An arginine set between two aspartates, in a stretch where the charges alternate, marks the binding site on this target, a DUF4097 family beta strand repeat-containing protein from Streptomycetaceae. The sequence used may be a single domain of it.

Target sequence: VGVVSRNGDTDLDLTSVPDRVDVRSQDGHVRLGLPASAYAVRTAAKKGDVTVDVVDDGTSSHSVNVRTRNGDIHISEGGTP

Starting design, a 92-residue minibinder: ELIIILYKPKSSSKLSAYEIAMIIADKIYEDLKKKGITVTRVEKKNSVTLKIEDKDGNKATVTITVSKDGKSITERIRFESAKEVRVIIPNN

The predicted pose of the binder on its target:
Amino acid sequence: VGVVSRNGDTDLDLTSVPDRVDVRSQDGHVRLGLPASAYAVRTAAKKGDVTVDVVDDGTSSHSVNVRTRNGDIHISEGGTP
Amino acid sequence: ELIIILYKPKSSSKLSAYEIAMIIADKIYEDLKKKGITVTRVEKKNSVTLKIEDKDGNKATVTITVSKDGKSITERIRFESAKEVRVIIPNN
């Protein structure tokens, strides 16, 4: 598996609770680490798997929107608040 | 709102991964400087880091790292203090 052009993965960490996060990617996996809180999460992956390991509450004032065309989305509790 | 545009690395027979990483860092640096954002650049053997602070006190660090074998580039953003964040990763 020697395809040289496969890495474009994006690793994002937030250390304080955001009000709004918007991530848009065409290719590559997106990993997003968020402080412990409740988030209104919206995701779309045209080709890839989506894993949401944070508290997803559509009434939250903290919104997270992550979209990718090709690649997985992984949103998790990361770091420390 | 802190907006960071990350640029996808392209494979090249003419440029090393390190040279590609520096080009990406230059583009991000230039984009942010045009917006009046304070950016400090720190270079190391296999990585370049941009320390970012805008006028609203939002702070972030972008690190672009080249693997030991020189064949892959990892782009990482850590937002130290930010309320509204947008990250755009355009097509190659």

All structures and binding outcomes here came from computational prediction, and none was measured in an experiment.

In the starting design, binder strand 5 paired with the target backbone from Asp11 to Thr15, and strand 6 with its flanking loops paired from Asp19 to Gln26. The distinctive arginine, the target's Arg20, formed a salt bridge with binder Glu1. Each mutant was made from the current lead, initially the starting design, and compared with it. Replacements always refer to the binder.

The mutant I77Y/I89E came out behind in the prediction. On strand 5, Tyr77 kept the backbone bonds and the contact with target Leu12, and also reached Thr10. On strand 6, Ile89 had rested against target Thr10 and Ser25, whereas Glu89 left both and hydrogen bonded to the Gln26 backbone. Binder Glu1 also lost its salt bridge. Trading nonpolar contact for a charge may have been costly, though the bulkier tyrosine could share the blame.

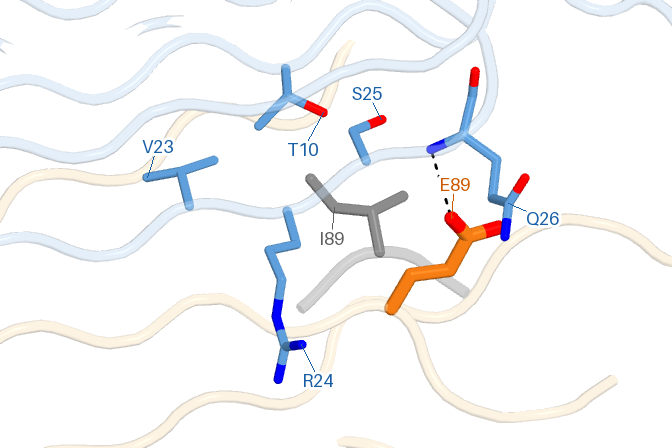
I89E beside target Thr10, Ser25 and Gln26, with the old side chain gray, the new one orange and the target's residues blue. Here and below, any dashes link polar atoms that lie close in one sampled model; the description keeps to bonds found in a majority of the models.

R78N/V85I left predicted affinity about the same, and the lead was kept. On strand 5, Asn78 only grazed target Thr15, which Arg78 had leaned against. On strand 6, Ile85 preserved the backbone pairing and extended to the target's nonpolar Leu14 and Val21. Either both changes mattered little, or a gain offset a loss.

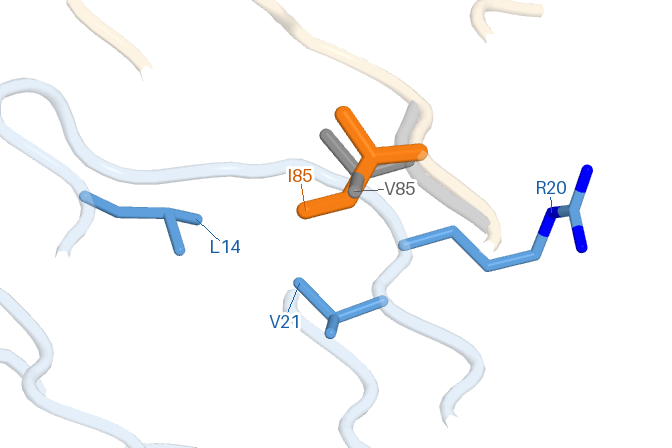
V85I with target Leu14, Arg20 and Val21.

With E80D/V87T, predicted affinity was much lower. Asp80, on strand 5, bonded to target Thr15 through its backbone just as Glu80 had. Val87, on strand 6, had touched target Leu12 and Val23, but Thr87 lost Val23, and binder Ile89 lost its backbone bond to Gln26. Threonine puts a hydroxyl where valine has a methyl, which probably suited this hydrophobic spot poorly, although it was not tested alone.

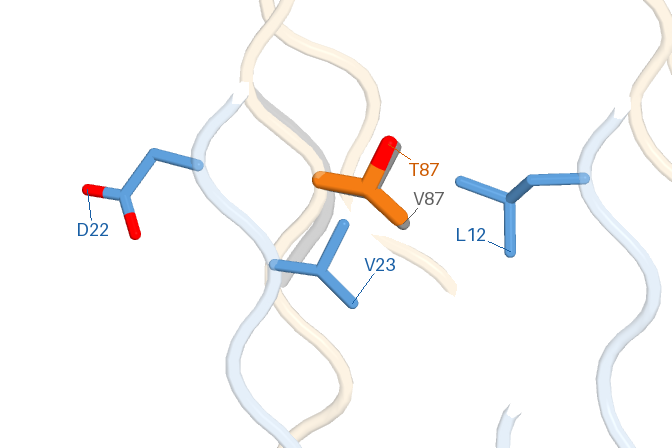
V87T with target Leu12, Asp22 and Val23.

K71I/V87N came out far behind in the prediction, and the binder could not be placed reliably on the target. Lys71, in a loop, had made no steady target contact, while Val87 had sat against target Leu12 and Val23. A polar amide between those side chains is the likelier cause, in line with the threonine result.

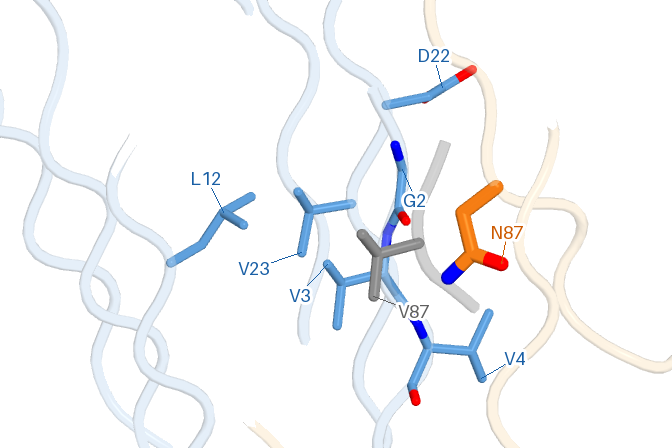
V87N with target Leu12, Asp22 and Val23.

For K83L/E84D, predicted affinity was lower. Leu83, in the loop before strand 6, kept its backbone bonds to target Asp19 and Arg20 and added side-chain contact with Asp19. Asp84 formed a salt bridge with Arg20, which Glu84 had only brushed. These gains do not explain the result, though losing a positive charge near Asp19 may have counted.

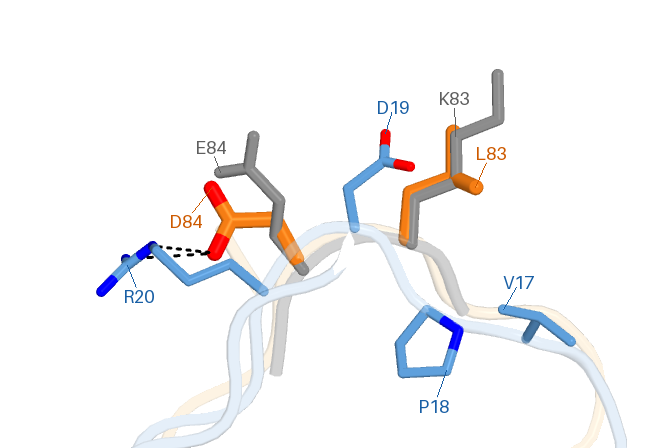
K83L/E84D with target Pro18, Asp19 and Arg20.

R78S/A82S fell far behind in the prediction, with no dependable binding arrangement. Arg78 had lain against target Thr15, and Ala82, in the turn between strands 5 and 6, had lightly touched Ser16 and Pro18. Since asparagine had been tolerated at 78, the turn may have been the sensitive place, but this pair could not show that.

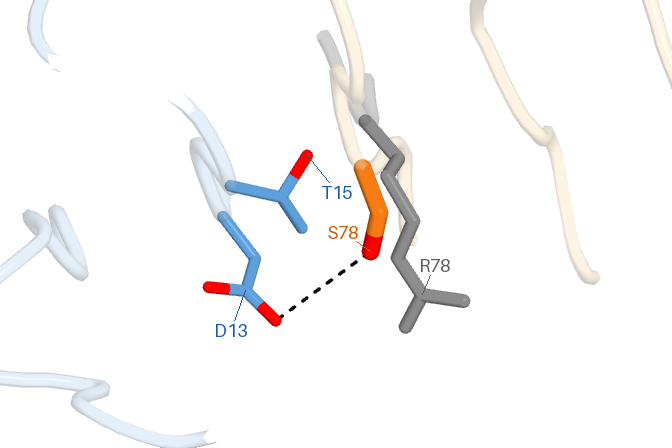
R78S with target Asp13 and Thr15.

Predicted affinity was lower for K8F/R78S. The loop residue Lys8 had contacted target Asp27, a suitable partner for its charge, whereas Phe8 lay against Val4, Ser5 and Arg6. Ser78 made only glancing contact with Asp13 and Thr15. A complex still formed in the model, so R78S by itself probably did not account for the previous mutant's collapse.

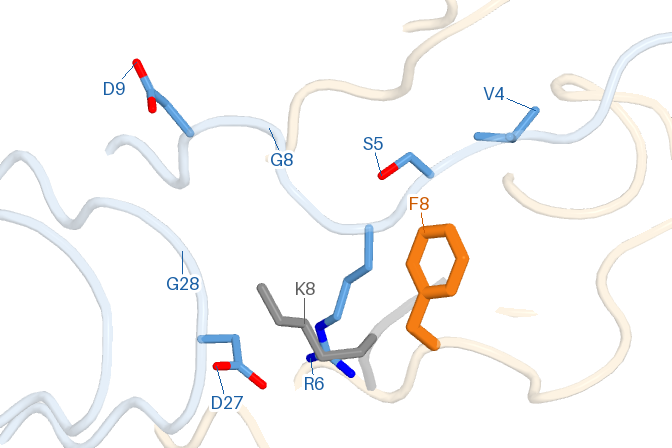
K8F with target Val4, Ser5, Arg6 and Asp27.

F79W/E80K gave much lower predicted affinity and no trustworthy placement. Phe79, on strand 5, had covered target Leu14 while its backbone bonded to Asp13 and Thr15, and Glu80 had also bonded to Thr15. The larger tryptophan may not have fitted between the paired strands, but the charge reversal next door could also have contributed.

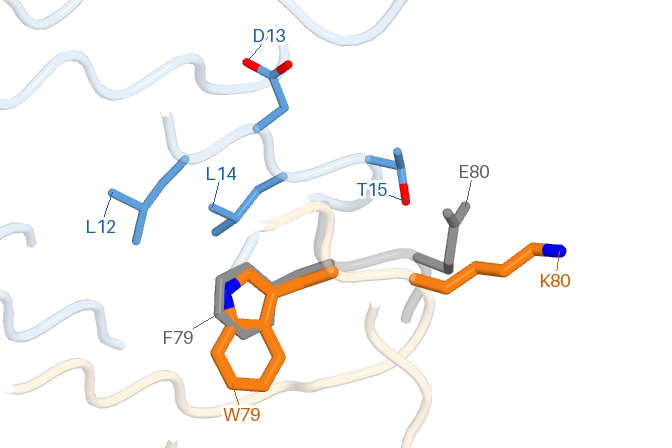
F79W/E80K with target Leu12, Asp13, Leu14 and Thr15.

R76Q/I89R also came out far behind in the prediction. On strand 5, Gln76 still touched target Asp11 but, being neutral, could not keep the salt bridge made by Arg76. Arg89 hydrogen bonded to target Thr10 and the Gly8 backbone and stayed against Ser25, while losing the backbone bond to Gln26. The new polar contacts apparently did not make up for what was removed.

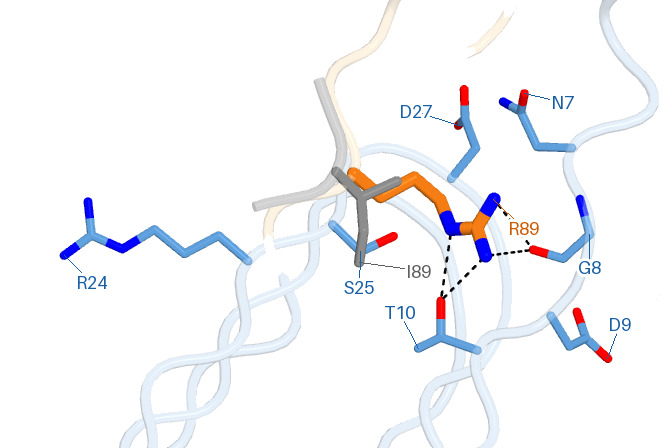
I89R with target Gly8, Thr10, Arg24 and Ser25.

I23R/E75I lowered predicted affinity. Position 23, in helix 1, had no steady target contact before or after, and Ile75 on strand 5 kept the backbone pairing of Glu75 with target Asp11. Binder Lys8 lost its contact with Asp27, but the contacts otherwise offer little explanation.

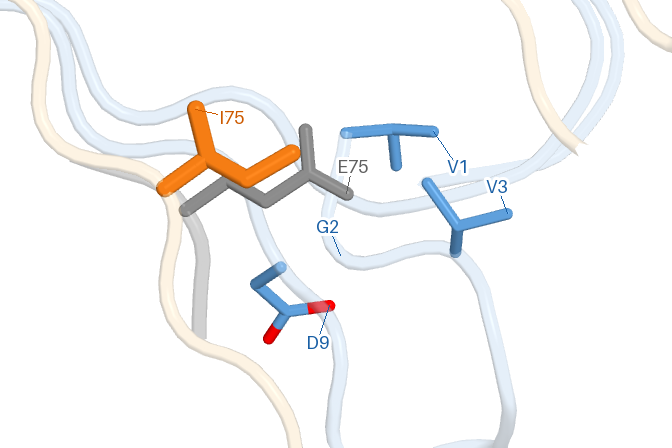
E75I with target Val1, Gly2, Val3 and Asp9.

The prediction put F79A/P90L behind the lead. Ala79 retained the backbone bonds of Phe79 but was too short to reach target Leu14. In the loop after strand 6, Leu90 lost the slight contact of Pro90 with target Gln26, and neighboring Ile89 lost its Thr10 contact and its backbone bond to Gln26. Both an uncovered Leu14 and a loosened strand end are plausible causes.

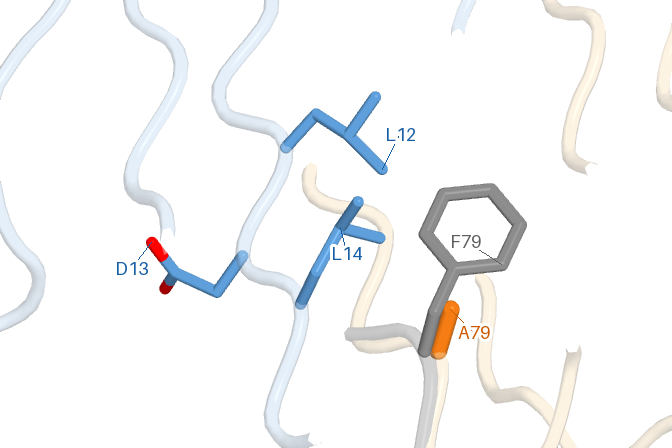
F79A with target Leu12, Asp13 and Leu14.

With E75F/R76Q, predicted affinity was again lower. Phe75 added contact with target Thr10, and both it and binder Ile73 gained backbone bonds to Asp9. Gln76, however, lost the salt bridge and hardly reached Asp11. Both mutants containing R76Q fared worse, which suggests that this acidic strand favors a positive partner.

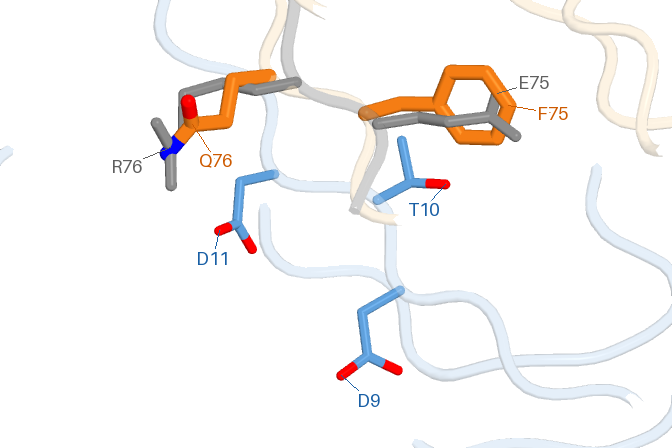
E75F/R76Q with target Asp9, Thr10 and Asp11.

A82L/V85I came out far behind in the prediction. Ile85 reached target Leu14 and Val21 as it had earlier, and Leu82 merely skimmed Ser16, Val17 and Pro18, much like the alanine. Because V85I had appeared in a neutral mutant, suspicion falls on position 82. Both serine and leucine there accompanied large predicted losses, perhaps by disturbing the turn, since the contacts show no cause.

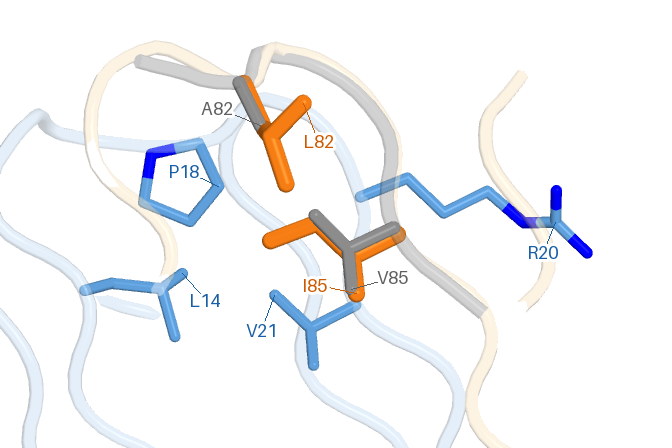
A82L/V85I with target Leu14, Pro18, Arg20 and Val21.

For I52V/S81K, predicted affinity was higher, and this mutant became the current lead. Position 52, on strand 3, stayed clear of the target. Lys81, at the end of strand 5, only brushed target Ser16, as the serine had. The contacts do not explain the gain. Extra positive charge near an aspartate-rich site or a subtle change in the binder's fold could have helped.

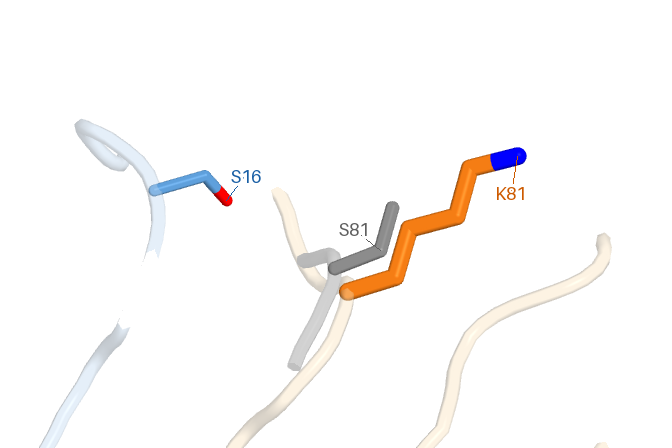
S81K with target Ser16.

P9Q/I24Q came out ahead in the prediction and took over as lead, carrying I52V/S81K with it. The loop residue Pro9 had rested against target Asn7 and Gly8, whereas Gln9 only grazed Asn7. In helix 1, Ile24 had made no steady target contact, but Gln24 hydrogen bonded to Asn7, a natural pairing of amides. Binder Lys71 and Ile73 also gained backbone bonds to target Arg6, and Ser72 settled against it. Together, the replacements seem to have extended strand pairing toward the target's N-terminus.

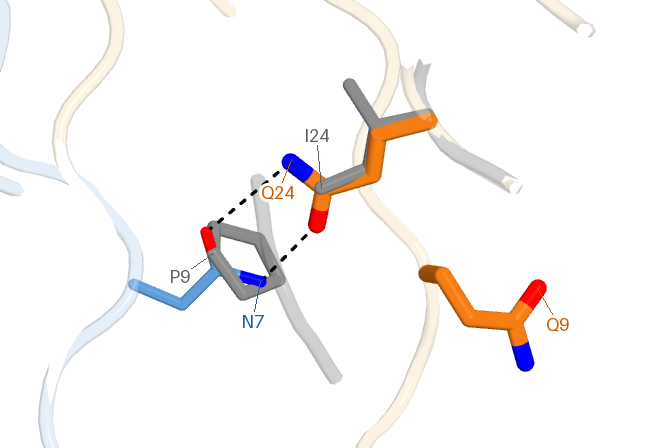
P9Q/I24Q with target Asn7, the old binder laid onto the new pose.

With K8N/K71Q, predicted affinity was much lower, and the lead stood. Lys8 by then only brushed target Asn7 and Gly8, and Asn8 made no steady contact. Lys71 had formed backbone bonds to Ser5 and Arg6, but Gln71 scarcely met Ser5. The contacts of binder Gln24 with Asn7, Ser72 with Arg6 and Ile73 with Val4 disappeared too. The newly paired segment appears to have come undone, though either lysine could have been responsible.

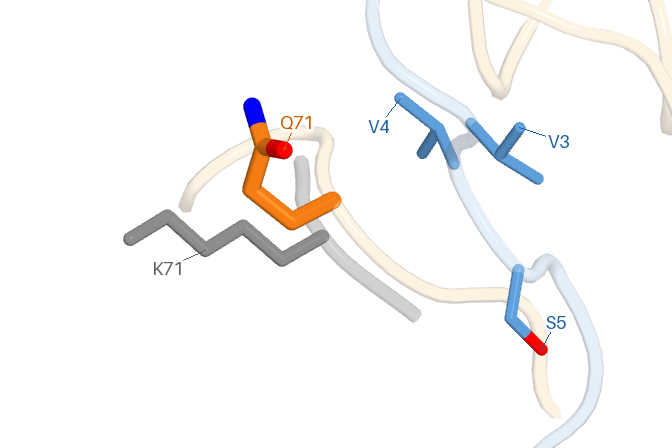
K71Q with target Val3, Val4 and Ser5.

The best design was the start plus P9Q/I24Q/I52V/S81K. It came out far ahead of the starting design in the prediction, with a confidently modelled interface.

Final design: ELIIILYKQKSSSKLSAYEIAMIQADKIYEDLKKKGITVTRVEKKNSVTLKVEDKDGNKATVTITVSKDGKSITERIRFEKAKEVRVIIPNN

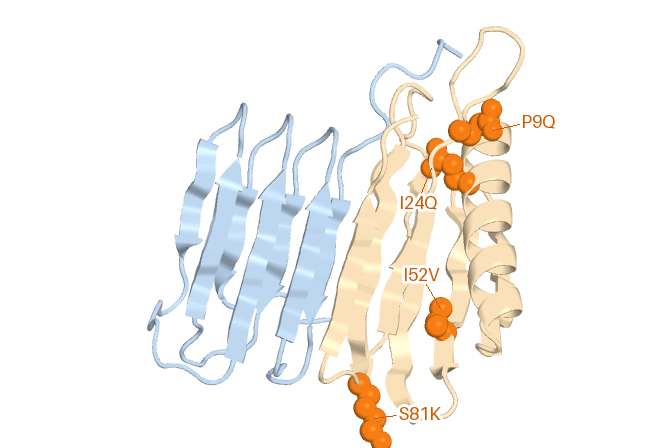
The final complex, with the target pale blue, the binder pale orange and side chains that differ from the start as orange spheres.

Overall, the predictions favor a binder that pairs its backbone along both target strands and continues that pairing to Ser5 and Arg6. They favor nonpolar side chains of fitting size along this seam: Ile77 against target Leu12, Phe79 against Leu14, valine or isoleucine at 85 near Val21, Val87 against Leu12 and Val23, and Ile89 against Thr10 and Ser25. Complementary charges accompany these, with binder Arg76 facing Asp11 and Asp13, Arg86 facing Asp22, and Glu1 and Glu84 facing Arg20. Near the target's N-terminus, the favored arrangement has Gln24 bonded to Asn7, Ile20 and Ile73 against Val4, and Lys71 pairing through its backbone.

The predictions argue against polar residues at 87, charges at 89, a neutral residue at 76, a much larger or smaller side chain at 79, replacing Ala82, and removing Lys8 and Lys71 together. These preferences are inferences, because every mutant carried a pair of replacements.